A Minibinder on the Face of a Bacterial PH Domain, Swap by Swap

The surface covered here is a mixed one. One helix of the target offers a row of oily side chains with an arginine among them, the neighbouring strands add an aromatic ring and some exposed backbone, and the loops at the edge carry a leucine or two beside acidic residues. A binder for this face needs greasy side chains for the oily ground, and polar or charged ones where the target shows backbone or charge. The target is the YokE-like PH domain-containing protein from Bacilli bacterium, and the binder is a 76-residue minibinder.

Target sequence: MLVIIREELLKRVIKKNHLDPNSIMYKGVAFYQDHNITFLYVITPEELVLSDGKKINKKINLDLISEISIKQIDDLTYEVFICDKQKQIQERFILLDFEEFDKFFEGFKKSDFE

Starting binder sequence: QSVYERSLELAGGDEEIVDIVFDLFEKFNIDPDEKNPDESAILFVLFAVEKKAKKGIISESALKTIVRILEGILNQ

Predicted starting complex, target first:
């Protein structure tokens, strides 16, 4: 059941955002806690896509991301905050597949808070 | 009958299994007693519990029971 649901979500995200499936480097499950919306993050060479293929369809140019802040919520989940230099783009969400997200941004300057 | 009480019946009286699910509801501010529970929020809890089972934090038996609980919430 969950494999099928994940596959259907990805198909919807690809279609709605006109993504090339072969360009997807990383993807994972994410959650907007304030809106109770489960979505996918998708990383392509140029963009971070945040989308459920319905209500949420956001594309962030990777070159514009200037800050990533991370707070571990429990053993399995992380809250991530992303913004650009001008703070015109501000995104906060919960990740389940943090290891793949972190792997892509490994060389990026990160901050933690306590 | 509350959602917690119905969930406990599905779990055969095992409060520990039900509390795994309801602790996640509280942590992420998901209200399982809503008249029309948010499918997207329940889906997140399903993915989170699946990950706990994959990591061996909960058993496959507990996962199976929790899936039944969450399906029951979605179908009420």

The structures and the outcomes below are all computed; they are plausible predictions from a model, and no experiment has checked them.

In the starting design, the binder's third helix does most of the work. Its L43, F44, L46 and F47 lie against the target's I5, F31, L96, L2, R6, V29 and T38. S40 hydrogen-bonds with T38, E50 pairs with the target's R6, and K51, K52 and K55 run along the target's L76. From the second helix, K27 forms a salt bridge with the target's D74, and F28 rests on T77 and I94. E71, on the fourth helix, touches the target's M1. This design is the first incumbent, the version each swap must beat.

Step 1 is K55Y, near the end of the third helix. The calculation places it level with the incumbent, which stays. K55 packs against the target's L76 and forms a salt bridge with its E99. Y55 keeps L76 and replaces the salt bridge with a hydrogen bond to E99. The ring is probably an adequate substitute because tyrosine offers both an oily face and a polar hydroxyl.

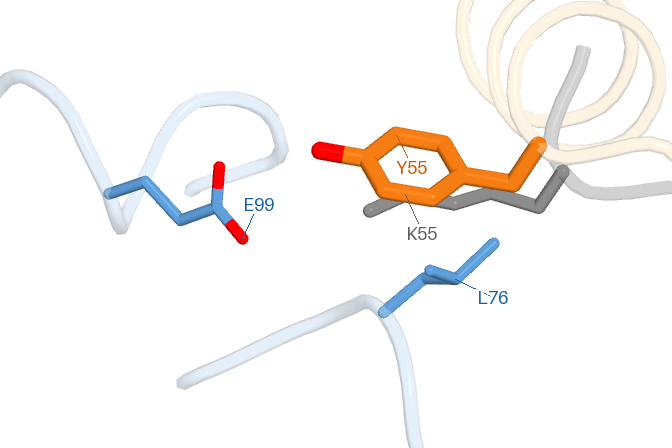
K55Y beside the target's L76 and E99, with the old side chain in gray, the new one in orange and the target's residues in blue. In every panel, a dashed line is a polar contact in that particular model; a bond that most other predictions lack is treated as absent in the text.

Step 2 combines L46I, F47E and E71R. The trio falls far behind in the prediction, and the incumbent stays. In the incumbent, L46 covers the target's L2, F47 lies on R6, V29 and T38, and E71 touches M1. The model finds no placement of the variant it can trust, so there are no new contacts to read. Putting a charge where F47 meets V29 is a likely problem, but the three swaps cannot be separated.

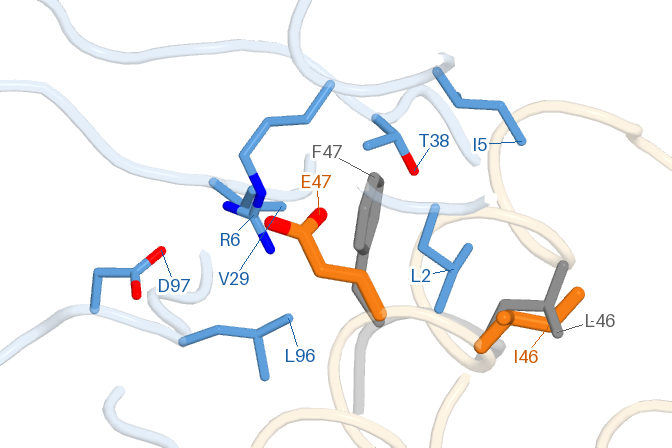
F47E and L46I, laid onto the earlier design's pose, near the target's L2, R6, V29 and T38.

Step 3 is F44I, in the middle of the third helix. It is disfavored by the calculation, and the incumbent stays. F44 packs on the target's F31 and L96, and its backbone hydrogen-bonds to T38. I44 keeps only F31. The whole pose shifts: E50 loses the target's L2 and K51 loses L96, while E39 picks up I5 and L70 picks up L2. Isoleucine is smaller and has no ring, so it probably fills this spot less well.

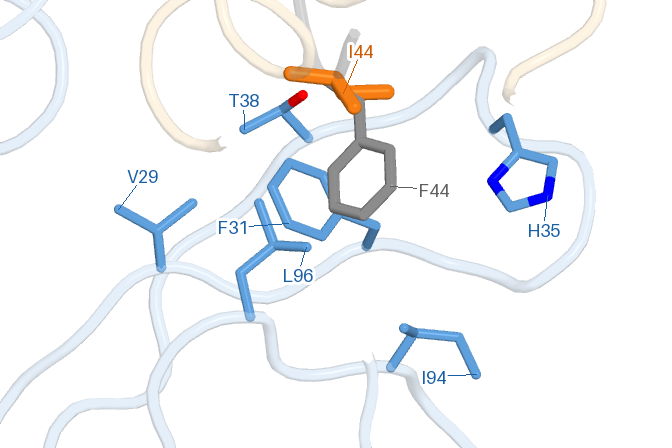
F44I among the target's F31, T38, I94 and L96.

Step 4 changes two neighbours, L43F and F44Q. Predicted affinity falls sharply, and the incumbent stays. L43 had been packing on the target's I5 and T38, and F44 on F31 and L96. The variant gets no reliable pose, so its contacts are unknown. A polar glutamine is a poor match for the oily F31 and L96, which may be part of the trouble, though L43F could contribute too.

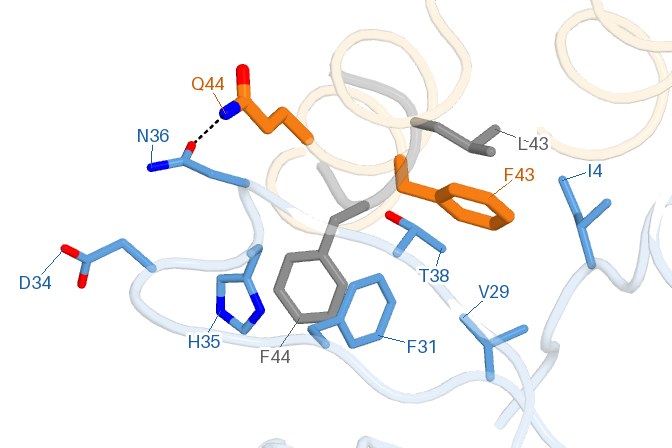
L43F and F44Q near the target's F31, N36 and T38.

Step 5 is K52V, on the third helix. It makes no real difference to the predicted affinity, so the incumbent stays. K52 lies along the target's L76, and V52 does the same. Around it, K55 trades its packing on L76 for a hydrogen bond to the backbone of D75, and F47 gains I5. Since L76 is oily, valine's small greasy side chain probably suits it about as well as the carbon chain of lysine.

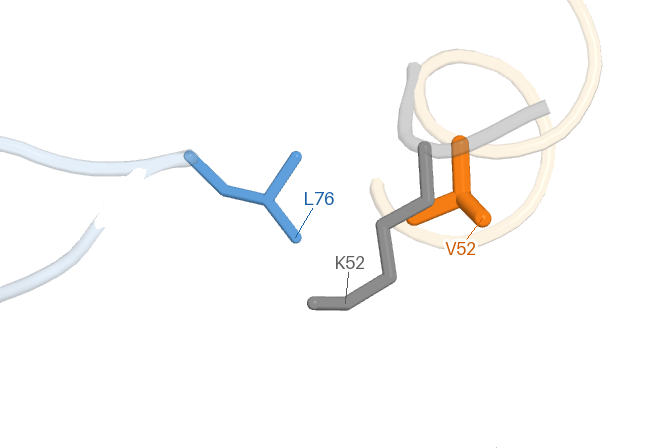
K52V against the target's L76.

Step 6 pairs N29G with D38N, both in loops. The pair comes out ahead in the prediction and becomes the new incumbent. Position 29 hardly meets the target's Q33 and N36 before or after the swap. D38 had only a faint contact with H35 and N36, whereas N38 makes a hydrogen bond to the backbone of N36. E71 lets go of the target's M1. The new bond makes D38N a natural candidate for the gain, perhaps because asparagine is polar without carrying a charge, but N29G was never tried alone.

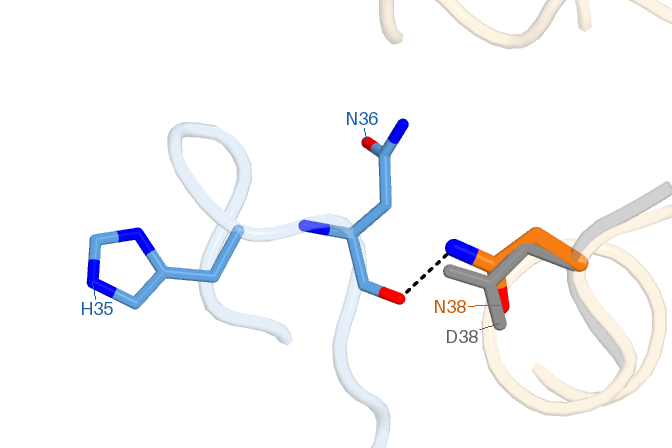
D38N beside the target's H35 and N36.

Step 7 is L43Y, on the third helix. The modelled interaction is neither clearly stronger nor clearly weaker, and the incumbent stays. L43 packs on the target's I5 and T38; Y43 holds on to I5 but gives up T38. Tyrosine's ring is still largely oily, which probably explains why I5 accepts it.

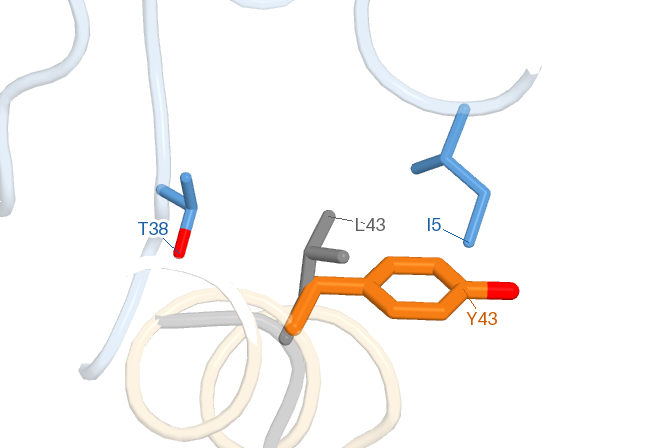
L43Y next to the target's I5 and T38.

Step 8 joins F28H on the second helix with K51Y on the third. Together they are expected to reduce affinity greatly, and the incumbent stays. F28 packs on the target's T77 and I94. K51 reaches several residues: it packs on L76 and L96, hydrogen-bonds to the backbone of L96, and pairs with the acidic D97 and E99. The model has no dependable pose for the variant. Tyrosine cannot offer lysine's positive charge to D97 and E99, a plausible cost, but F28H may matter as much.

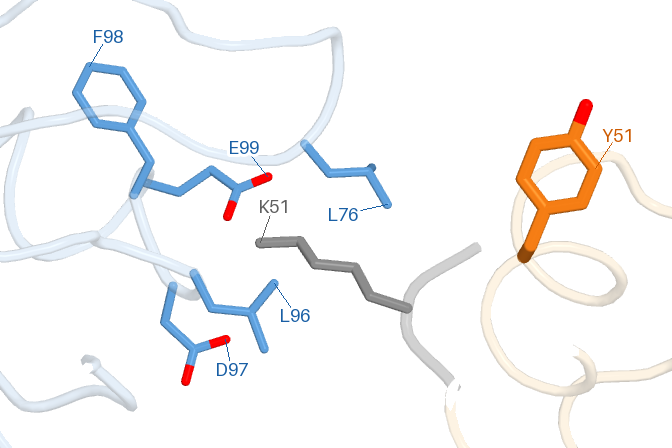
K51Y, laid onto the earlier design's pose, near the target's L76, L96, D97 and E99.

Step 9 swaps two small residues of the third helix, A41T and A48E. The double swap lands far behind the incumbent in the prediction, and the incumbent stays. A41 sits on the target's F31 and N36, and A48 is only lightly in touch with L76 and L96. Again no trustworthy pose emerges. Both new side chains are larger and more polar than alanine, which may not suit these close, partly oily spots; which one does the harm is unknown.

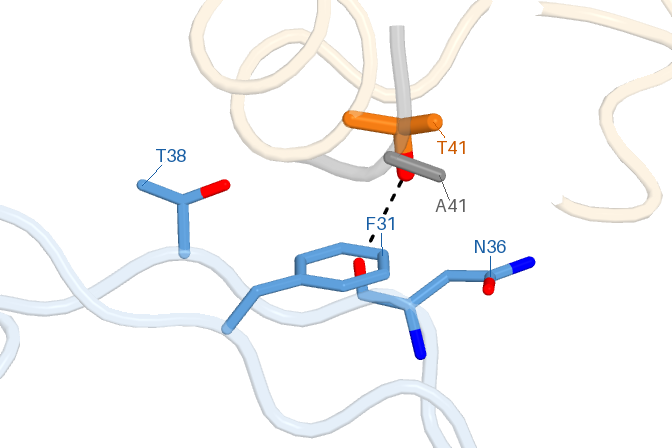
A41T near the target's F31, N36 and T38.

Step 10 is I30V, in the loop after the second helix. The calculation favors it, and it becomes the new incumbent. I30 only grazed the target's F31 and N36, and V30 has no lasting contact at all. The changes are next door: F28 moves from I94 to F31, and F44 now also packs on V29 and A30. K51 loses its contacts with L96. The slightly smaller valine may give the nearby rings room to resettle, though the contacts alone don't prove it.

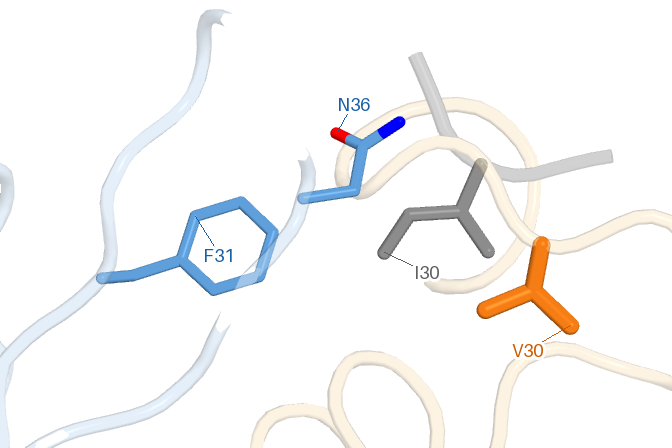
I30V near the target's F31 and N36.

Step 11 makes two swaps on the third helix, L46K and K55R. The modelled interaction gets weaker, and the incumbent stays. Both new residues keep their old partners: K46 still packs on the target's L2, and R55 still hydrogen-bonds to the backbone of D75. Nearby, however, L43 leaves I5 and T38 for I4, and E50 loses L2. Lysine brings a charge to an oily patch, a likely drawback, but the blame cannot be assigned to one swap.

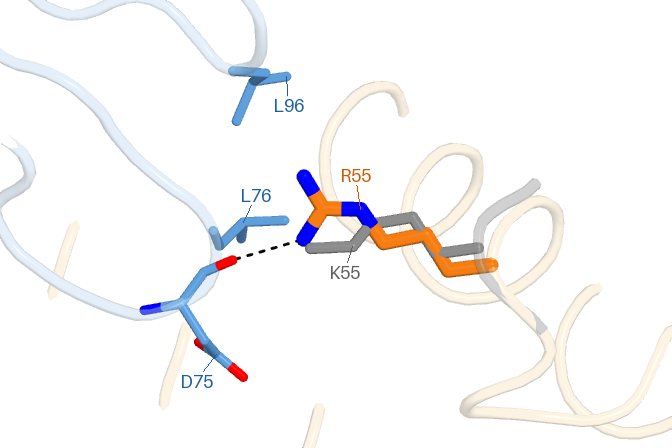
K55R near the target's D75, L76 and L96.

Step 12 puts S40T together with F44I. Predicted affinity drops by a wide margin, and the incumbent stays. S40 exchanges two hydrogen bonds with T38, one from its backbone and one from its side chain to the target's backbone. T40 has neither, and packs on L9 and T38 instead. I44 keeps V29, F31, T38 and L96 but loses A30, I94 and its own backbone bond to T38. Isoleucine's smaller bulk probably hurts here as it seemed to in step 3, where it was tried alone; S40T's share remains open.

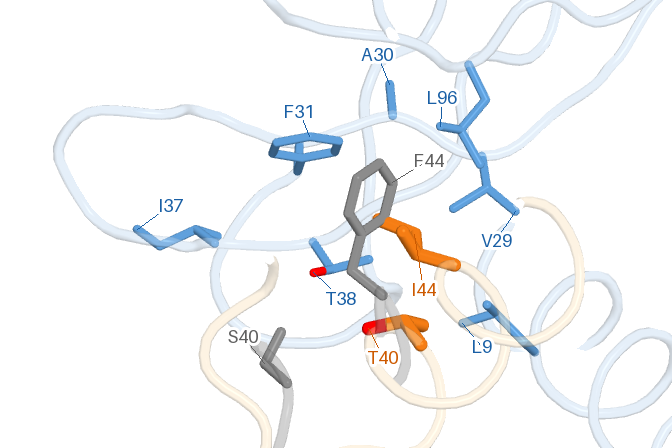
F44I and S40T among the target's L9, F31, T38 and L96.

Step 13 brings three swaps: F28Y, F44L and K52M. The set is strongly disfavored by the calculation, and the incumbent stays. Y28 still packs on the target's F31, and M52 still packs on L76. L44 keeps F31 and L96 but gives up V29, A30, T38 and I94, as well as the backbone bond to T38. L43 also loses I5 and T38. The contacts point towards position 44, where leucine is smaller than phenylalanine, but they do not settle the matter.

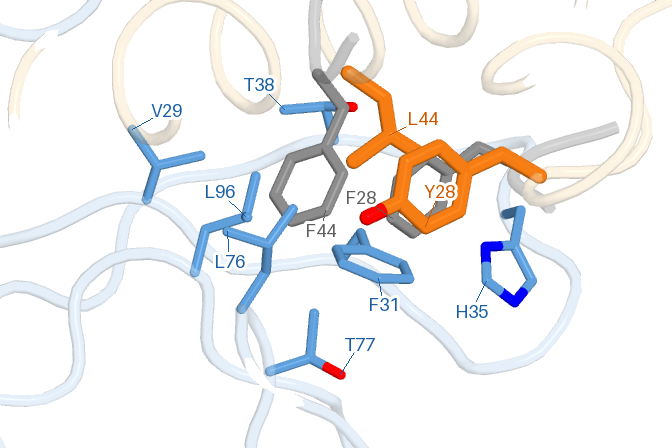
F44L and F28Y near the target's F31, T38, T77 and L96.

Step 14 is F47D, a single swap on the third helix. It comes out far behind in the prediction, and the incumbent stays. F47 covers the target's R6, V29 and T38. D47 touches none of them and meets L96 instead. A41 also loses F31, and E50 loses L2. A short, charged side chain probably cannot replace a large oily ring over this ground, and no salt bridge with R6 appears to compensate.

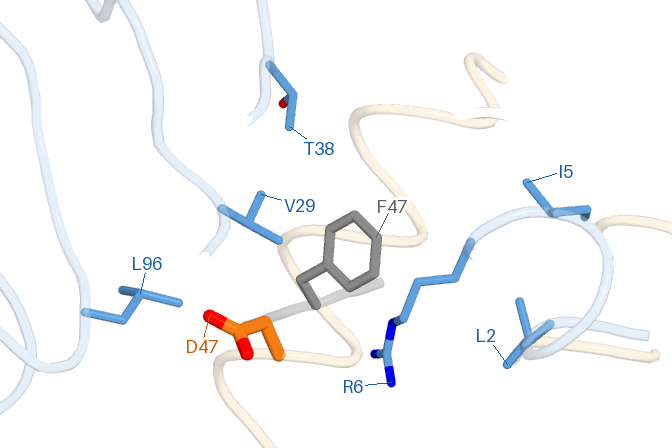
F47D among the target's R6, V29, T38 and L96.

Step 15 combines Y4R on the first helix with K51Q and A53E on the third. The trio is expected to enhance affinity and becomes the new incumbent. Positions 4 and 53 have no steady contact with the target before or after. K51 packs on the target's L76, and so does Q51. The only other change is that K27 now packs on T77. These contacts do not account for the gain, and nothing shows which swap produces it.

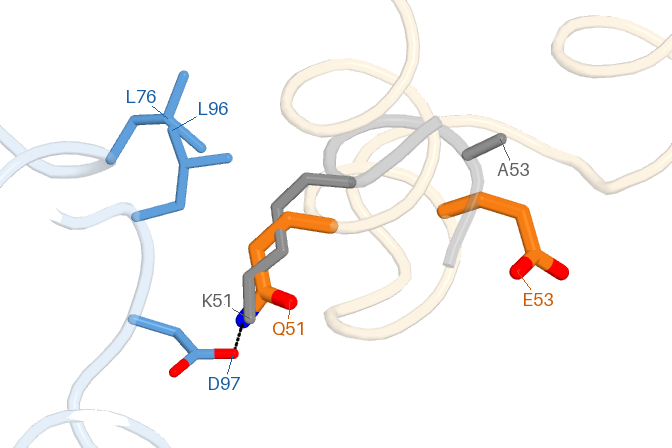
K51Q and A53E near the target's L76, L96 and D97.

Step 16 tests I42V with E50F, both on the third helix. The pair comes out behind in the prediction, and the incumbent stays. I42 barely met the target's L2, and V42 does not meet it. E50 forms a salt bridge with the target's R6; F50 packs on L2 instead, and F47 gains L2 as well. More oily contact does not rescue the design, perhaps because R6 loses its opposite charge, though I42V is not ruled out.

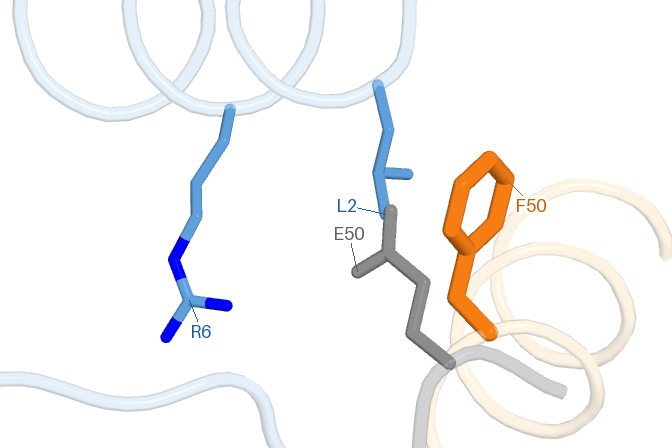
E50F beside the target's L2 and R6.

Step 17 pairs K27H on the second helix with L74W on the fourth. Predicted affinity falls, and the incumbent stays. K27 forms a salt bridge with the target's D74, packs on T77, and hydrogen-bonds to Q33 through its backbone. H27 is left with only passing contact to all three. L74 packs on the target's M1 and L2, while W74 holds neither. Histidine carries less positive charge than lysine near neutral pH, so it is probably a weaker partner for D74, but L74W may share the cost.

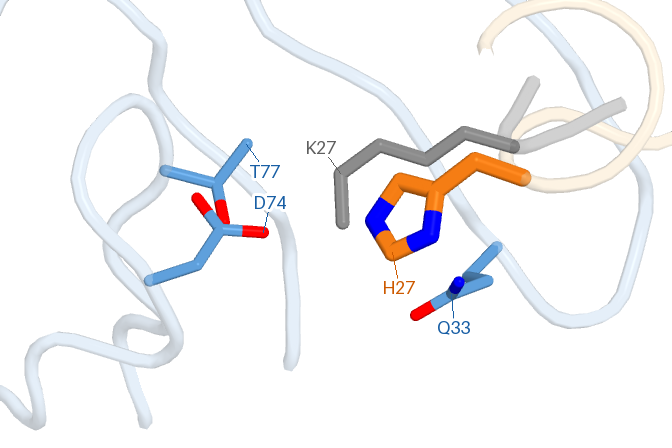
K27H near the target's Q33, D74 and T77.

Step 18 is S40D with A48S, on the third helix. The modelled interaction becomes much weaker, and the incumbent stays. D40 gains salt bridges with the target's R12 and K54 and keeps its backbone bond to T38, but the side-chain bond to T38's backbone is gone. S48 still packs on L96. Elsewhere, K27 loses T77, N38 loses its bond to N36, and F44 loses I94. Those losses fit the result, though why they follow from these swaps is unclear.

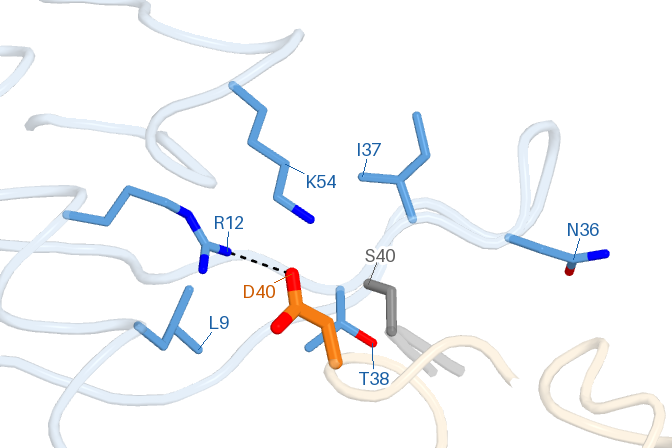
S40D near the target's R12, T38 and K54.

The overall best is therefore the design from step 15, which carries Y4R, N29G, I30V, D38N, K51Q and A53E. It is predicted to bind far better than the starting design.

Final binder sequence: QSVRERSLELAGGDEEIVDIVFDLFEKFGVDPDEKNPNESAILFVLFAVEQKEKKGIISESALKTIVRILEGILNQ

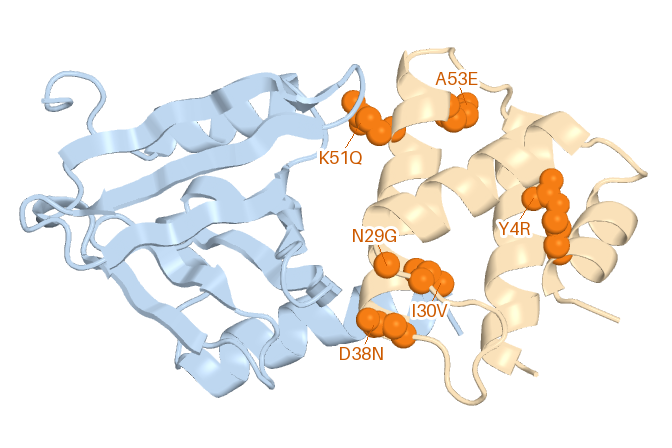
The whole final complex, with the target in pale blue, the binder in pale orange, and the side chains that differ from the start as orange spheres.

What does this target want from a binder? The predictions favor a third helix with an oily centre. Position 44 carries the most contacts and wants phenylalanine: isoleucine alone loses ground, and leucine and glutamine appear only in combinations that do badly. Position 47 also wants a large aromatic ring, and aspartate alone is very costly there. Position 43 needs an oily side chain for I5, and leucine or tyrosine serves about equally. Leucine at 46 looks worth keeping over L2, as does leucine at 74 over M1 and L2, though their replacements were only tested in company.

Around that centre, polar groups have particular jobs. The predictions favor serine at 40 for T38's backbone, glutamate at 50 for R6, lysine at 27 for D74, and asparagine at 38 for N36's backbone, each with some doubt because other swaps came along. Along L76 there is more freedom: position 52 accepts lysine or valine, position 55 accepts lysine or tyrosine, and position 51 sits in the best design as glutamine. F28 and the small alanines at 41 and 48 are also safer left alone, again on evidence from combined swaps.

The main things to avoid are charge in place of the rings facing V29 and F31, and smaller side chains at position 44. New contacts are not enough in themselves: D40 gains two salt bridges and F50 gains an oily neighbour, yet both designs are predicted to lose affinity. The loop swaps carry the opposite lesson, since residues that scarcely touch the target can accompany a predicted gain.